Client: The target is a lactococcin 972 family bacteriocin from Weissella viridescens: MDSDMKKLLLATTVLGGMLALGTVQASAATIDINDSTPGVQSLYFDKDNNLAGASSKNLFERASACGSADIAKNKTPQLAGAVNYANGRWVYYTDHNNYLNGYKWGHSNYTQRKLSHSSSARVGGTLRSASARAEQQSQAVAKAKGSFTPSIDNGSR

The starting nanobody is: QVQLQESGGGLVQAGGSLRLSCAASGNISSIKLTGWYRQAPGKERELVASINIEDFTNYADSVKGRFTISRDNAKNTVYLQMNSLKPEDTAVYYCAAITNGDIFYGMFAEEEYDYWGQGTQVTVSS

Predicted complex (target, then binder):
């Protein structure tokens, strides 16, 4: 098990912008993507909630540029973000974070206005999924330790 | 399964250059992302650079502008051109690959890589 080696590489990331309305919730970046029916979309966050990657180049570049909320008075960043598509809105975040051991609840919530759809959240080795009809929000929550990978998929029917 | 073989390491003076090669064999069509890691004595292994099947690249801040990762699909080989080498670049360099999941854009942590080469020593003398 080599998981212990990951902790030391990631401890220094500071999120941009502290949102002061009594919450560390973000003025988390909101990304607008001009695509009405994207394929599978995933973001990859490491165990310390730093962006590690994405399933598409555009998503990765936009997510990297937006940054996360700045928590200047809170030493521990809280992850939250949203992606607006032409016909949908994907919201992802973590809560119940234990930054000493990496425990969190990872959320992936998605509304698609035209199609049935799904979202999933993976935290560490735990994967949870949800599906919804058009105009309703799918809500997926995984509760575990580790990295966080929120994902969405659109139905073609 | 995938096998990775590094070559091109050696001893070089500060300011010099080396080119590392990572040759892949086996189920190479499954490779989504290839990366170079390095580990200096007494330090943790760190990602240096990565390249995906669409030639999207990422670099550690410490090597940007000095190192270049590239692919040659005909030879199933990924290269790391290392220029302007410094003594702090001294390490064992490992090639690694990710074969599971979707096509990847980004710098992934070490645990996401499921195949590793044996490593090649790079020593930069002052």

Consultant: Every structure and binding verdict here is a computed prediction, not a measurement.

Client: Numbering sequentially along each chain, the first mutant changes the binder's CDR3 loop: G to R at position 106, E to G at 110 and E to R at 111. G106 grazes target A52, G53 and F60; neither glutamate makes steady contact. What does this do to the strength of the complex?

Consultant: Weakens it greatly, in the prediction. No reliable pose emerges. Arginine may not fit where glycine lies against the target, though the charge changes could also matter.

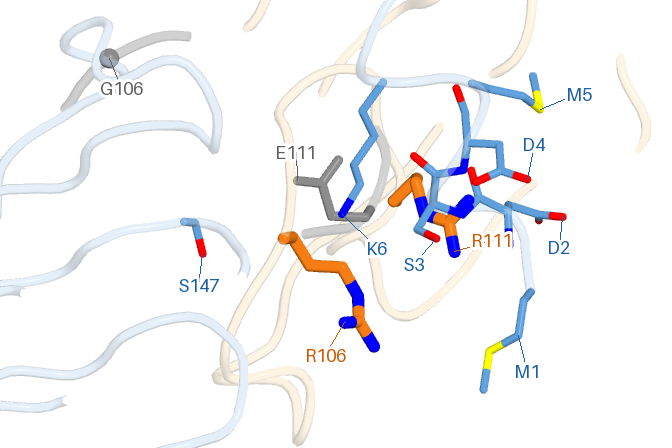
Substitutions at 106 and 111 overlaid on the baseline pose near target M1–K6 and S147, with old side chains gray, new ones orange and target residues blue. Each close-up shows one of several predicted models, with close polar atoms joined by dashes; the text counts only contacts that most of the models share.

Client: Take I to M at position 103 with G to R at 106. I103 brushes target A54 and S55. Is this a stronger or weaker candidate?

Consultant: Much weaker, the model suggests, and it cannot be placed confidently. The recurring arginine points toward crowding at 106, without isolating it.

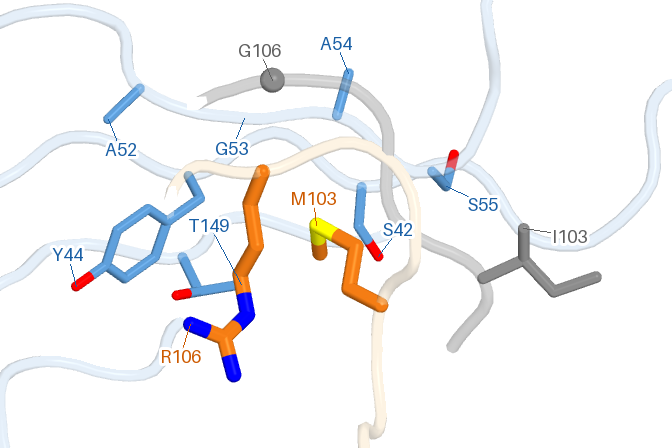
Substitutions at 103 and 106, with target Y44 and A52–S55.

Client: Consider I to S at position 103, Y to V at 105 and E to V at 110. Binder Y105 pairs backbones with target A54 and lies against S55, S56 and the helical K57 and F60. Tighter, looser or the same?

Consultant: Looser, as predicted, with an uncertain pose. Valine probably cannot span the surface that tyrosine's ring covers.

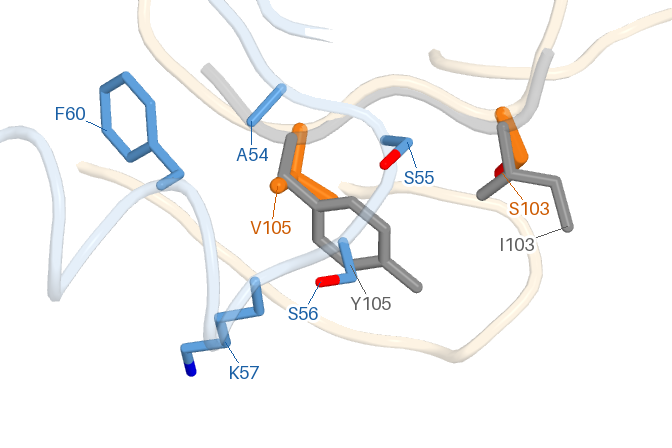
Substitutions at 103 and 105, with target A54–K57 and F60.

Client: Summarise the consequence of F to M at position 104 and G to F at 106. Binder F104 rests against Y44, on a target strand.

Consultant: Sharply reduced predicted binding, with no dependable pose. Bulk at 106 is again a plausible obstacle.

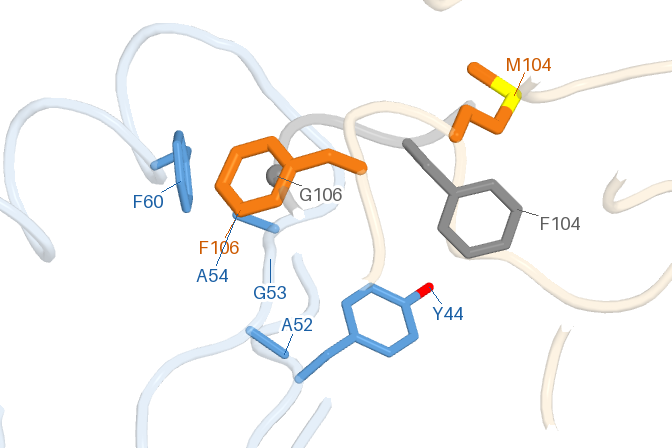
Substitutions at 104 and 106, with target Y44, A52–A54 and F60.

Client: Do D to G at position 102, I to P at 103 and A to G at 109 push affinity up or down? D102 skims target V40 and S55, I103 makes its light contacts, and A109 has no lasting partner.

Consultant: Up, by prediction, so this becomes the baseline. The backbones of G102 and P103 both hydrogen-bond to target Y44, and P103 nestles against S55; G109 stays unengaged. Glycine's flexibility beside proline's rigidity may favor a turn that presents the backbone to the target.

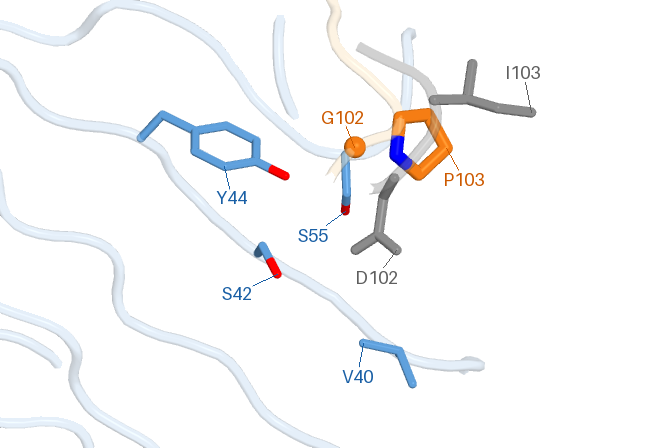
Substitutions at 102 and 103, with target V40, S42, Y44 and S55.

Client: Next come G to Q at position 102, Y to K at 105 and F to G at 108. G102 bonds to target Y44, Y105 covers the K57–F60 patch, and F108 contacts Y44, A52 and G53. Is this a gain of affinity?

Consultant: No, predicted affinity falls steeply, and the pose is unresolved. Removing both rings probably strips away substantial packing.

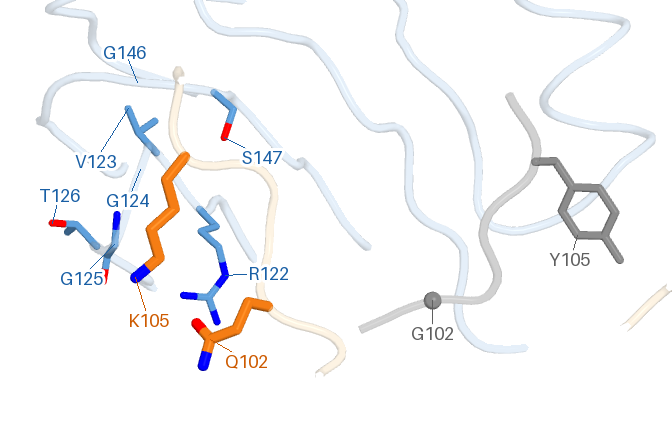
Substitutions at 102 and 105 overlaid on the baseline pose, with target R122–T126 and S147.

Client: What do G to L at position 102 and F to G at 104 do to the complex? Both old residues contact target Y44.

Consultant: Weaken it greatly, in the model. L102 holds no steady contact, G104 only grazes target A54, and binder P103 loses its hydrogen bond to Y44. The substitutions may distort the turn.

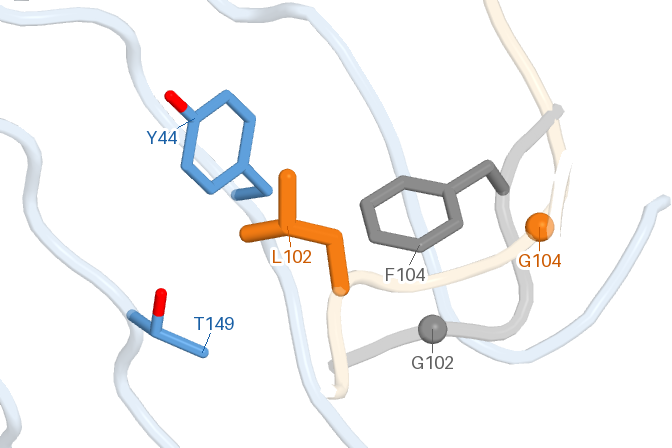
Substitutions at 102 and 104, with target Y44 and T149.

Client: Would G to H at position 102 and Y to A at 105, replacing partners of target Y44 and F60 respectively, make a stronger or weaker candidate?

Consultant: Far weaker is the prediction, without a trustworthy pose. Alanine cannot replace tyrosine's broad surface, although histidine could also disturb the turn.

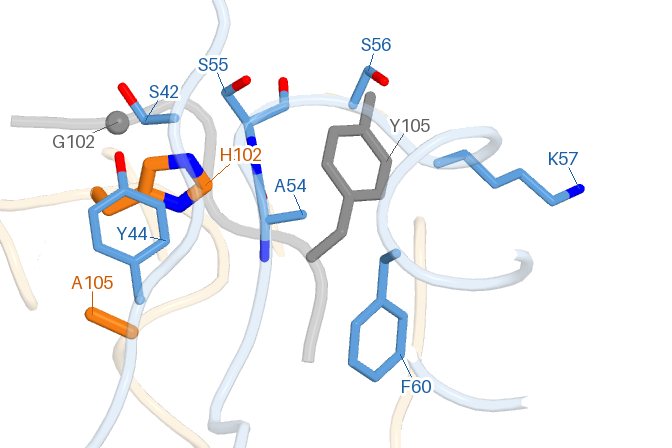
Substitutions at 102 and 105, with target Y44, A54–K57 and F60.

Client: Give a verdict on F to S at position 104 and F to I at 108. Both rings lean on target Y44, and F108 also meets A52 and G53.

Consultant: Tighter, as computed, and this is the new baseline. S104 pairs backbones with target A54 and hydrogen-bonds to the S55 backbone, while I108 retains Y44 packing. Binder P103 trades its earlier contacts for packing against Y44, A54 and T149, and binder F56 leaves target F60. Smaller side chains may let the loop settle closer along the strand.

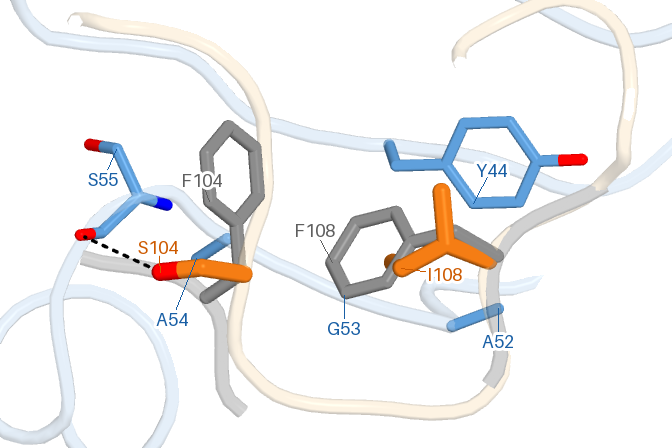
Substitutions at 104 and 108, with target Y44 and A52–S55.

Client: Summarise I to V at position 108 with G to S at 109. In this baseline, I108 presses on target Y44 and the G109 backbone hydrogen-bonds to it.

Consultant: Greatly reduced predicted binding. Both new residues merely brush Y44, binder E111 loses its hold there, and binder P103 leaves target T149. Even small changes seem to upset this close fit.

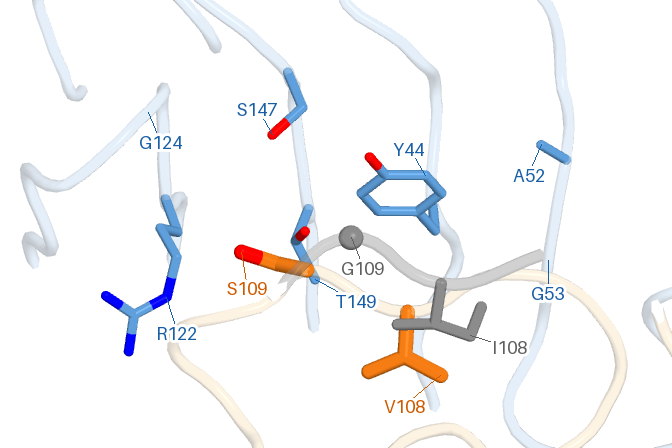
Substitutions at 108 and 109, with target Y44, S147 and T149.

Client: Do G to Y at position 109 and E to D at 111 move affinity up or down? Both old residues hydrogen-bond to target Y44; E111 also packs against it and bonds to S147.

Consultant: Far down, in the prediction. Y109 finds target D46 and A52, but D111 has no stable contact. Aspartate may be too short, and the added ring apparently cannot compensate.

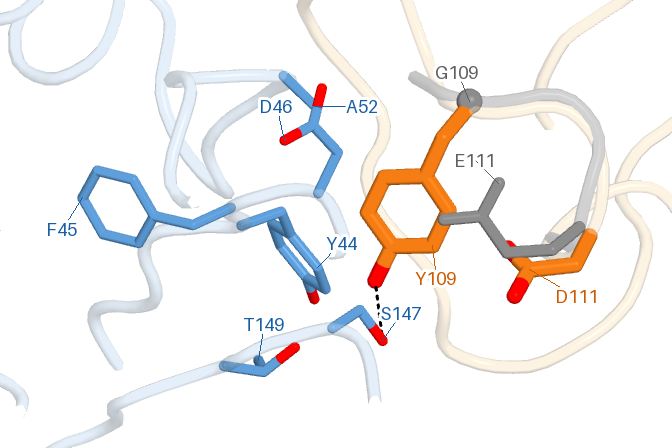
Substitutions at 109 and 111, with target Y44, D46, A52 and S147.

Client: Take I to F at position 53 and T to I at 57, in the binder's CDR2, with N to G at 100 in CDR3. None of the old residues steadily touches the target. Is this a gain of affinity?

Consultant: Yes, predicted affinity improves, and all three enter the baseline. The new residues make no steady contact either, so contacts do not explain the gain.

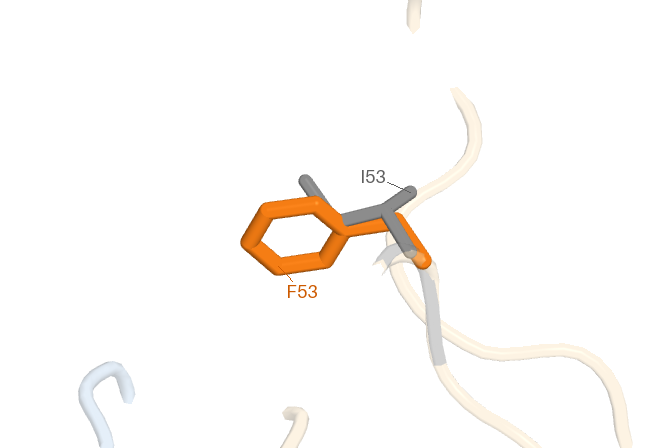
I to F at position 53, with no target residue near enough to draw.

Client: What do P to I at position 103, M to F at 107 and E to W at 112 do to the complex? P103 contacts target Y44, A54 and T149, and M107 pairs backbones with A52. E112 packs against target Y44 and T149, hydrogen-bonds to T149 and forms a salt bridge with R122.

Consultant: Weaken it severely, the model says. F107 keeps the backbone bond, and I103 and W112 both reach Y44, but the salt bridge disappears. Binder I108 loses its packing, and binder G101 its bond to target S42. Extra hydrophobic bulk seems a poor exchange for these interactions.

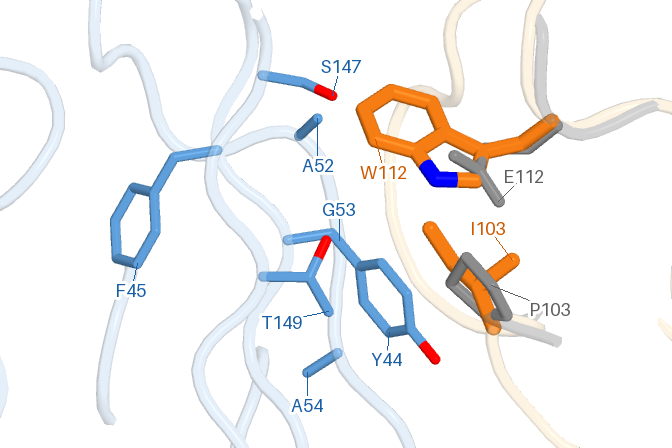
Substitutions at 103 and 112, with target Y44, A52, G53 and S147.

Client: Consider F to L at position 56, S to R at 104 and Y to M at 105. F56 and Y105 contact target F60 in this baseline, and S104 and Y105 pair with A54. Stronger or weaker?

Consultant: Expected to be much weaker, with no convincing pose. Lost aromatic packing or crowding by arginine could be responsible.

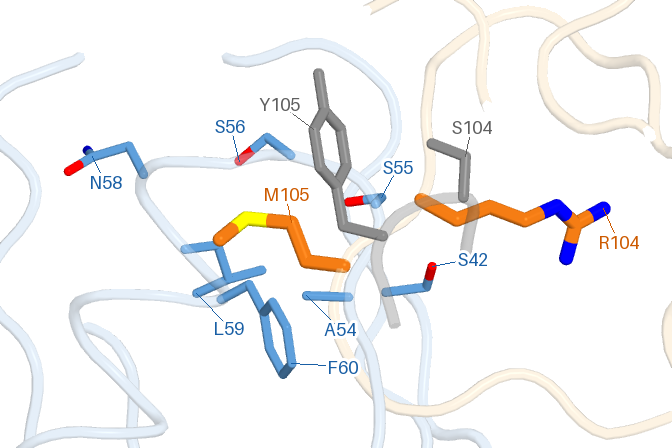
Substitutions at 104 and 105, with target A54–S56 and F60.

Client: Your verdict on P to S at position 103, G to M at 106 and E to K at 111? P103 and E111 engage target Y44, while G106 skims A52, G53 and F60.

Consultant: Far looser, by prediction, and the placement is uncertain. This fits limited room at 106, but losing proline and reversing a charge are also suspects.

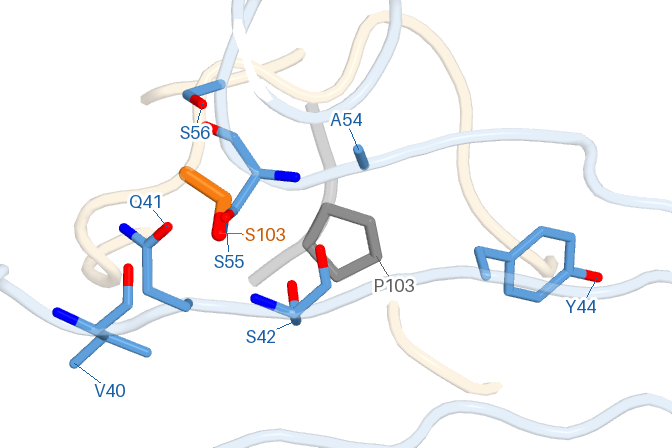
P to S at position 103, with target S42, Y44 and A54.

Client: Summarise G to N at position 100 with I to L at 108. G100 has no regular partner; I108 sits against target Y44 and G53.

Consultant: Reduced predicted binding. N100 stays unengaged, L108 keeps only Y44, and binder G101 loses its bond to target S42. Glycine may help orient its neighbor, or isoleucine's branching may fit better.

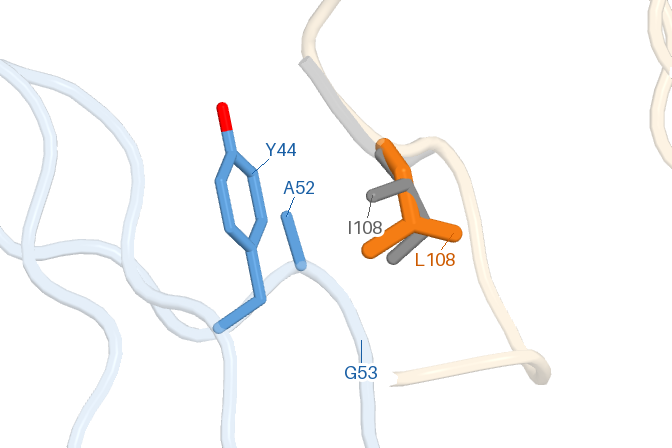
I to L at position 108, with target Y44, A52 and G53.

Client: Up or down for G to K at position 101, I to T at 108 and E to D at 112? Their present target partners include S42, Y44 and R122, respectively.

Consultant: Steeply down, as modelled. K101 keeps the S42 bond and adds target V40, and D112 retains its bonds to R122 and T149. But T108 scarcely reaches Y44, and binder G109 and E111 lose their bonds to it. Loosening around that tyrosine probably outweighs what survives.

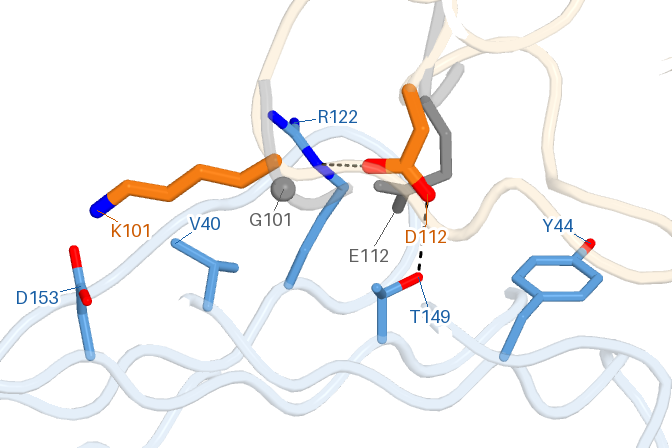
Substitutions at 101 and 112, with target V40, Y44, R122 and T149.

Client: Do P to V at position 103, G to P at 109 and E to I at 111 gain affinity? All three old residues contact target Y44.

Consultant: No, computed affinity drops greatly. V103 and P109 lie against Y44, but I111 disengages, binder I108 loses its packing and G101 its bond to target S42. Proline lacks a backbone NH and isoleucine a polar tip, which may dismantle the hydrogen bonding.

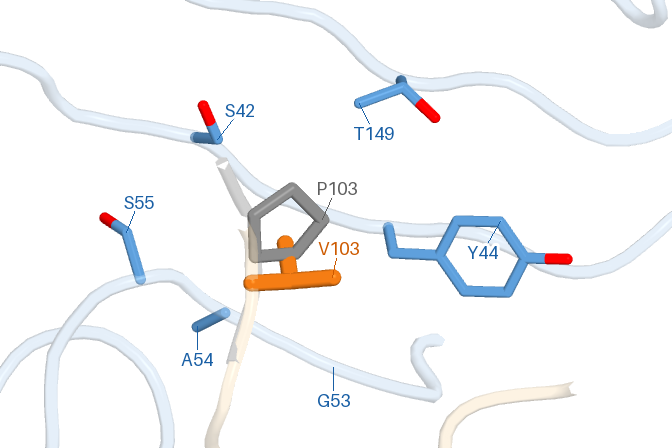
P to V at position 103, with target Y44, A54 and T149.

Client: Which design is best overall, and what does this target want?

Consultant: The baseline that gains F53, I57 and G100 has a confidently modelled interface and is predicted to bind far better than the start. It also carries G102, P103, S104, I108 and G109: QVQLQESGGGLVQAGGSLRLSCAASGNISSIKLTGWYRQAPGKERELVASINFEDFINYADSVKGRFTISRDNAKNTVYLQMNSLKPEDTAVYYCAAITGGGPSYGMIGEEEYDYWGQGTQVTVSS

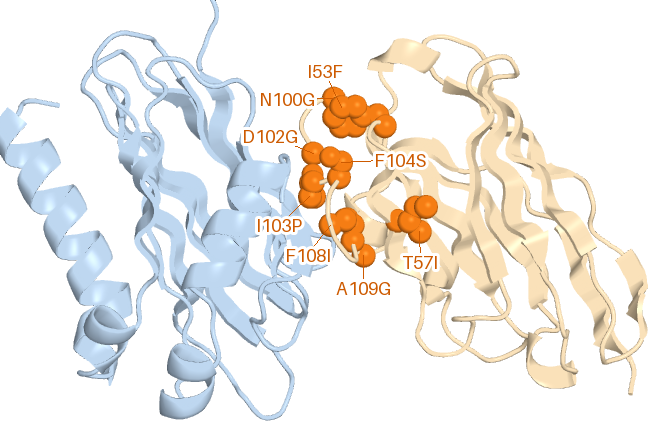
The whole final complex, target pale blue and binder pale orange, with side chains that differ from the start as orange spheres.

Consultant: The predictions favor a CDR3 that runs along the target's A52–A54 strand, pairing backbones through binder S104, Y105 and M107. They favor aromatic rings at binder 56 and 105 against target F60, and glycine at 106, where space appears tight.

Around target Y44, they favor compact nonpolar packing from binder P103 and I108, a backbone bond from G109, and the reach of glutamate at 111 and 112, which also engage target S147, R122 and T149. Glycines at binder 100–102 may let the loop adopt this shape.

They disfavor bulk at 106, removing the ring at 105, shortening I108, and trading the polar contacts around target Y44 for hydrophobic bulk. Because every mutant combines substitutions, each single-position preference remains an inference.